Interviewer: The target is the enamine deaminase RidA, from unclassified Chloroflexota.

Target sequence: MPDRQLYSTRTKWEFQIGYSRAVRDGEHVRLAGTAGLDDNGAPVPGGAAAQMRRAFEIAERALKEVGARFEDVVMTRIYVKDATDIMDVSVVHGEVFRDIRPATTIVQAGFVDPGILVEIEMEALVRH

Starting nanobody, numbered sequentially: EVQLVESGGGLVQAGGSLRLSCVASGIDIRKYSMAWYRQPPGNERDWVATIIRRAISYADSVKGRFTVSRDNAKNTLYLQMNSLEPEDTATYYCWDNYHDIWGQGTLVTVSS

This is the structural model for those sequences.
Amino acid sequence: MPDRQLYSTRTKWEFQIGYSRAVRDGEHVRLAGTAGLDDNGAPVPGGAAAQMRRAFEIAERALKEVGARFEDVVMTRIYVKDATDIMDVSVVHGEVFRDIRPATTIVQAGFVDPGILVEIEMEALVRH
Amino acid sequence: EVQLVESGGGLVQAGGSLRLSCVASGIDIRKYSMAWYRQPPGNERDWVATIIRRAISYADSVKGRFTVSRDNAKNTLYLQMNSLEPEDTATYYCWDNYHDIWGQGTLVTVSS
């Protein structure tokens, strides 16, 4: 079997539907969609930009746990609830990734939790 | 070894200003998320502000009064605190999210 690292926050939801926060398989890292949630699982206040910044905090910890950093990120996918927030979340993305410049997709999407305004997926490639 | 050292705390009158410093060694602070937290006497640590590369967030209670900045040449993170209120009295900590390293803290006391 390939050497595969799974990162989990050990919530019962992760076990119930069988998913990980992050997966590393060799050089390849994939982060599950990450929303800007506080420690109780509620979306942080302050709008889409605030949620995006919180999502990046969570993503950075997930990357660390599988031996990656923002500099290793090659693809980001951003899901935004309201098209009027696209510019704000894009500005935050640029504040983090300006010098890294991953391939990036931004789309409008619906979320089950109506308080979630933005969610981000990432792929990274870790050099040996 | 990663180390964070806060300084600049002290006694200040309400309405006053103070600038805290967090000098980092063993890391390049431009590359990692850094944060300021504060612990009021007898209470838990509260989040104050986070900087993720160039993205900066503030707690609602300090927004508009506190400003985070960096001096990259000195590898130092700053917290400029203006319009201080007695409720801002706390020990202030610098935190490196990626390495989960805290400084020793610096005490800020705001008198009425």

Designer: All structures and changes in binding here are predictions rather than measurements.

Interviewer: The first step is Ile56Asp, in the binder's CDR2. The isoleucine's backbone hydrogen-bonds to target Arg53. What happens?

Designer: It underperforms the starting design in silico, with no reliable placement on the target. A backbone bond needs no particular side chain, so that contact doesn't explain the loss.

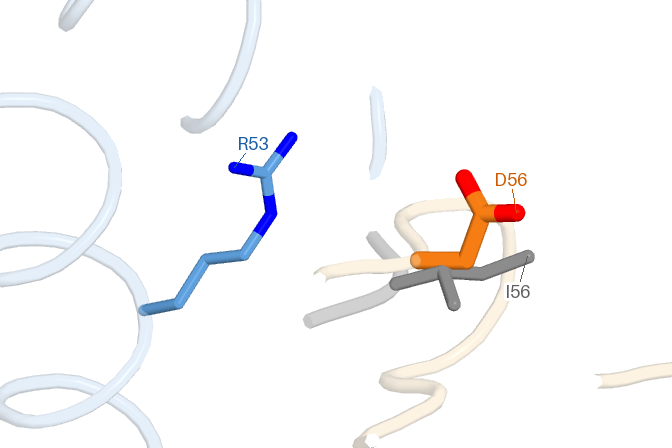
Ile56Asp beside target Arg53, with the old side chain gray, the new one orange and target residues blue. Here and below, any dashes link polar atoms that lie close in one sampled model; only those that persist from model to model count as bonds in the text.

Interviewer: What about Tyr98Asn, in CDR3? The tyrosine lies against target Glu60, Lys64 and Arg69, and hydrogen-bonds with Lys64 and the Ala68 backbone.

Designer: In silico it underperforms badly, and no convincing complex emerges. Asparagine is probably too short to span those residues.

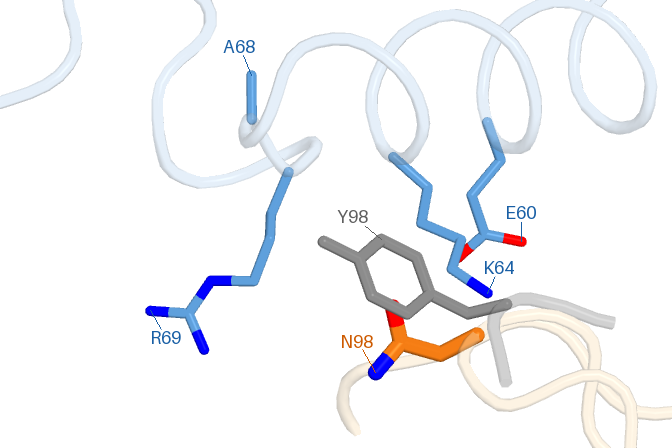
Tyr98Asn laid onto the earlier pose, with target Glu60, Lys64, Ala68 and Arg69.

Interviewer: And Tyr98Arg, replacing the same ring and its contacts?

Designer: That also underperforms by a wide margin, with the pose uncertain. Arginine has reach, but it lacks the ring and may be repelled by target Lys64 and Arg69.

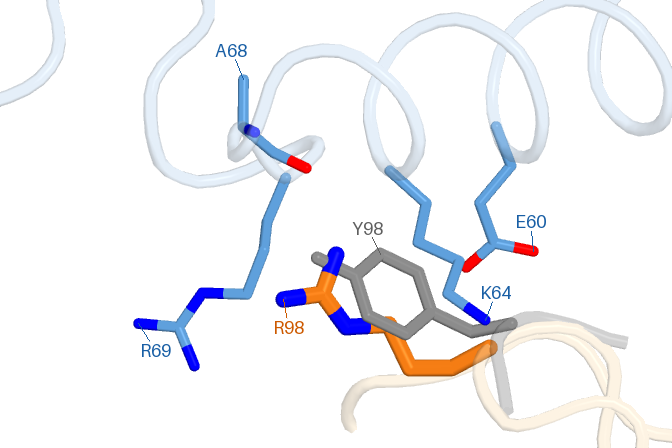
Tyr98Arg overlaid on the earlier pose, near target Glu60, Lys64, Ala68 and Arg69.

Interviewer: Ser57Arg changes a CDR2 serine that only grazes target Arg53. How does it fare?

Designer: It strongly outperforms the start in silico and becomes the incumbent, the design carried forward. The arginine rests against target Ala50, Arg53 and Arg54 and forms a salt bridge with Glu57. That added contact seems to outweigh the like charge of target Arg54. Elsewhere, binder Arg54 gains contact with target Arg98, while binder Arg53 loses its hydrogen bond to the target's Val96 backbone.

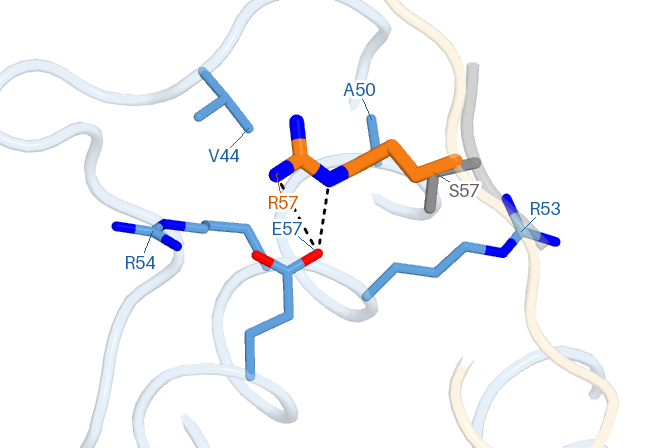
Ser57Arg with target Ala50, Arg53, Arg54 and Glu57.

Interviewer: Next is Tyr98Gln. The tyrosine still touches target Glu60, Lys64 and Arg69 and bonds to the Ala68 backbone.

Designer: It heavily underperforms the incumbent in silico, without a dependable pose. Glutamine can hydrogen-bond, but presumably cannot replace the broad aromatic face.

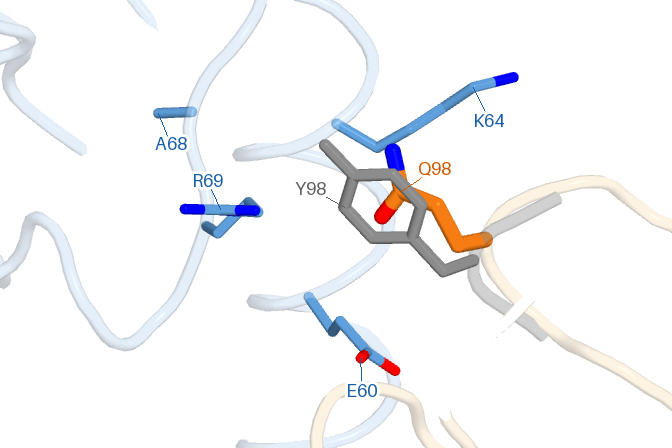
Tyr98Gln superimposed on the earlier pose, with target Glu60, Lys64, Ala68 and Arg69.

Interviewer: What does Met34Ile do? This CDR1 methionine has no lasting contact with the target.

Designer: It outperforms in silico and joins Arg57 in the incumbent. Isoleucine makes no steady contact either, and binder Ile56 loses its bond to target Arg53, so contacts don't explain the gain. This position usually faces a nanobody's core, where a branched side chain might steady the loops.

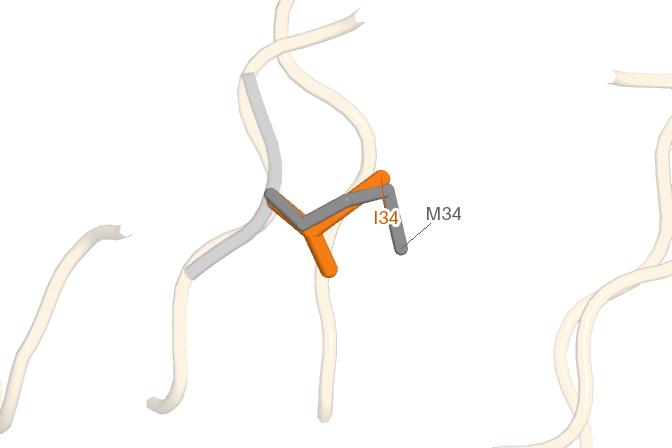
Met34Ile, with no target residue close enough to draw.

Interviewer: And His99Tyr, where the binder's histidine just brushes target Lys64?

Designer: It roughly matches the incumbent in silico, so histidine stays. The tyrosine finds no steady partner, suggesting this position contributes little.

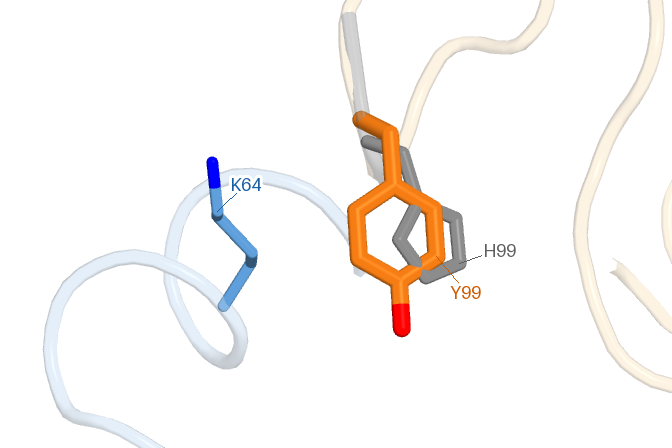
His99Tyr near target Lys64.

Interviewer: Now Arg53His. The binder's arginine forms a salt bridge with target Glu71 and leans on Val96.

Designer: This mutation underperforms in silico. Histidine keeps the Val96 contact and hydrogen-bonds to its backbone, and binder Ile56 regains its bond to target Arg53. The salt bridge is gone, however, and likely matters more.

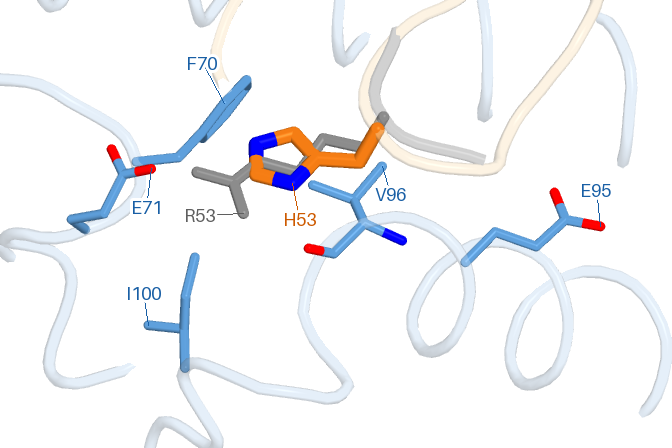
Arg53His among target Phe70, Glu71, Glu95, Val96 and Ile100.

Interviewer: Ala55Gly removes a binder methyl group from a residue lying against target Arg53 and Glu95. Does that matter?

Designer: The variant underperforms severely in silico and has no trustworthy pose. Glycine may both leave a gap and loosen CDR2.

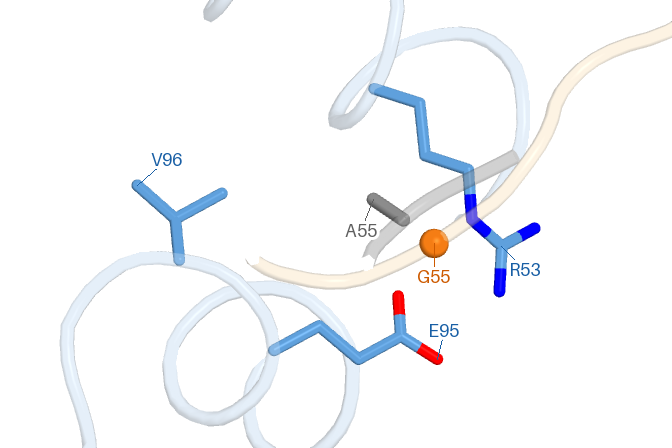
Ala55Gly laid onto the earlier pose, with target Arg53, Glu95 and Val96.

Interviewer: What about Ser33Leu, in CDR1? The serine's backbone hydrogen-bonds to target Glu60.

Designer: It underperforms sharply, with no well-defined complex predicted. Leucine may crowd the glutamate, and it lacks the hydroxyl that also bonds to Glu60 in the starting design.

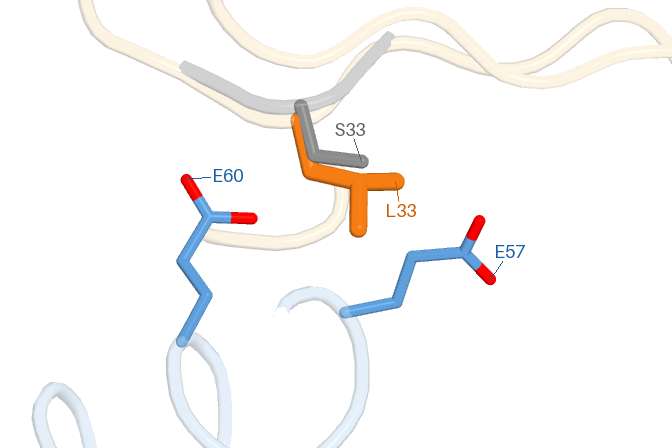
Ser33Leu overlaid on the earlier pose, beside target Glu57 and Glu60.

Interviewer: Tyr98Gln comes up again, now with Ile34 present. The tyrosine has the same contacts as before, plus its backbone bond to target Lys64.

Designer: Once more it underperforms greatly in silico, and its placement is uncertain. Ile34 apparently cannot compensate for the missing ring.

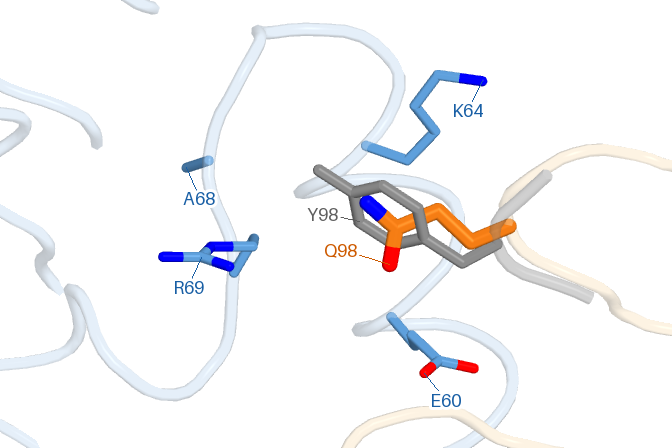
Tyr98Gln on the earlier design's pose, with target Glu60, Lys64, Ala68 and Arg69.

Interviewer: Then Arg57Leu. The binder's arginine touches target Ala50 and the like-charged Arg54, and pairs with Glu57.

Designer: Leucine underperforms in silico. It touches target Ala49 and Arg53 instead, and the surrounding contacts rearrange: binder Trp47 and Thr50 meet target Arg53, while binder Ala55 leaves it. Since serine also does worse than arginine, reaching target Glu57 with a positive charge probably matters.

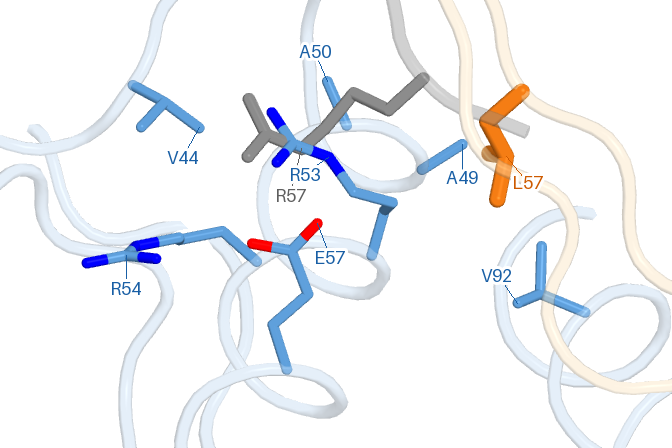
Arg57Leu with target Ala49, Ala50, Arg53, Arg54 and Glu57.

Interviewer: How about Arg53Trp, replacing the binder arginine that pairs with target Glu71 and touches Val96?

Designer: In silico, it underperforms the incumbent. Tryptophan spreads over target Phe70, Glu71, Val96 and Ile100, and binder Lys31 picks up a salt bridge with Glu71. As with histidine, the new contacts seem not to repay the loss of arginine's own charge pairing.

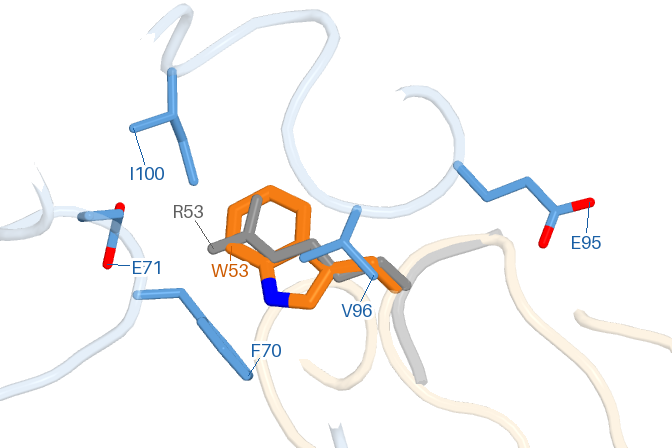
Arg53Trp among target Phe70, Glu71, Glu95, Val96 and Ile100.

Interviewer: Ile52Leu alters a binder residue sitting against target Phe56, Glu60 and Phe70. What is the result?

Designer: It outperforms in silico and enters the incumbent, alongside Ile34 and Arg57. Leucine keeps both phenylalanines and touches target Glu57 and Val96 in place of Glu60. Branching farther from the backbone may fit this hydrophobic patch better, though the starting isoleucine touches those same four residues.

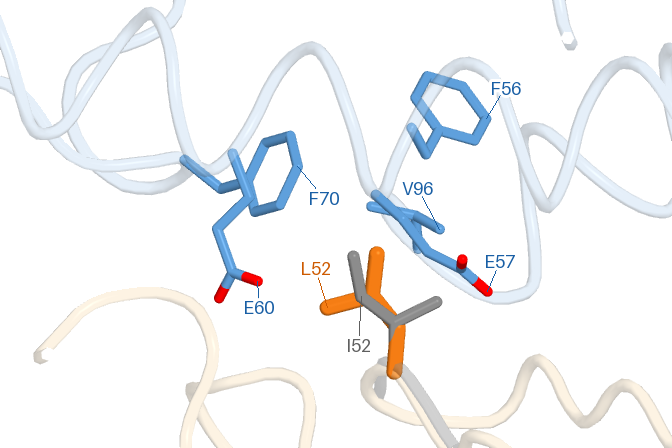
Ile52Leu with target Phe56, Glu57, Glu60, Phe70 and Val96.

Interviewer: And Ser33Ala? The binder's serine now bonds to target Glu60 through both backbone and side chain.

Designer: Alanine underperforms by a long way in silico, leaving the pose unresolved. With both small and large nonpolar replacements faring poorly, the hydroxyl looks more important than size alone.

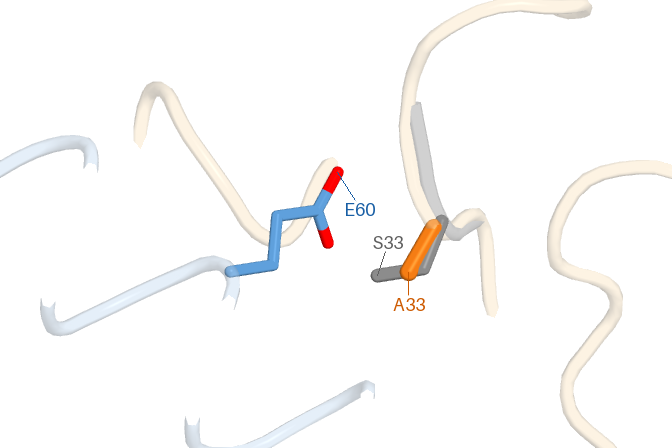
Ser33Ala superimposed on the earlier pose, beside target Glu60.

Interviewer: What happens with Leu52Arg? The leucine contacts target Phe56, Glu57, Phe70 and Val96.

Designer: It drastically underperforms in silico, with no credible docking. Despite the nearby glutamate, burying a charge against hydrophobic side chains is probably costly.

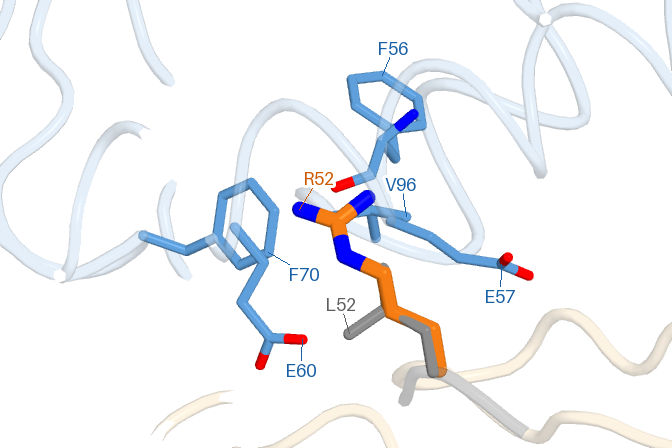
Leu52Arg laid onto the earlier pose, with target Phe56, Glu57, Phe70 and Val96.

Interviewer: Now Arg54Asn. The binder's arginine shares a backbone-to-backbone hydrogen bond with target Glu95, and touches both that residue and the like-charged Arg98.

Designer: It comes out about level in silico, so the incumbent stands. Asparagine keeps the Glu95 bond and packing while dropping both the contact and the repulsion with target Arg98. The backbone seems to do most of the work.

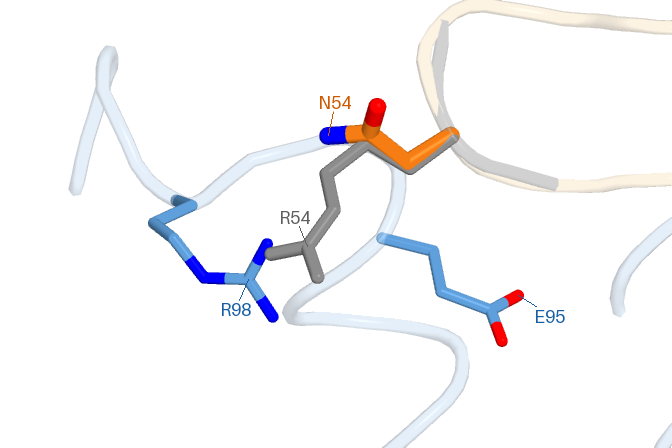
Arg54Asn with target Glu95 and Arg98.

Interviewer: Which design is best overall?

Designer: The one carrying Met34Ile, Ile52Leu and Ser57Arg. It far outperforms the start in silico, with a confidently predicted interface.

Its sequence: EVQLVESGGGLVQAGGSLRLSCVASGIDIRKYSIAWYRQPPGNERDWVATILRRAIRYADSVKGRFTVSRDNAKNTLYLQMNSLEPEDTATYYCWDNYHDIWGQGTLVTVSS

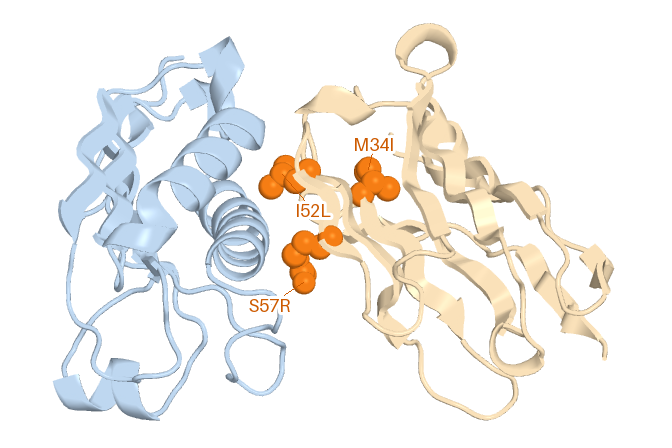
The final complex, with the target pale blue, the binder pale orange and the changed side chains as orange spheres.

Interviewer: So what does this target want from a binder?

Designer: The predictions favor a hydrophobic anchor surrounded by partners for the target's glutamates. Binder Leu52 covers the patch of target Phe56, Phe70 and Val96. Binder Arg57 and Arg53 pair with target Glu57 and Glu71 respectively, while binder Ser33 and Asn97 hydrogen-bond to target Glu60. Binder Tyr98 lays its ring along target Lys64 and Arg69, and binder Ala55 fits against target Arg53 and Glu95.

Away from the interface, the binder does better with isoleucine than methionine at 34, and positions 54 and 99 each tolerate the substitution tried. The predictions disfavor a positive charge at binder position 52, aspartate at 56, glycine at 55, losing the hydroxyl at 33 or the ring at 98, and trading either salt-bridging arginine for an uncharged side chain.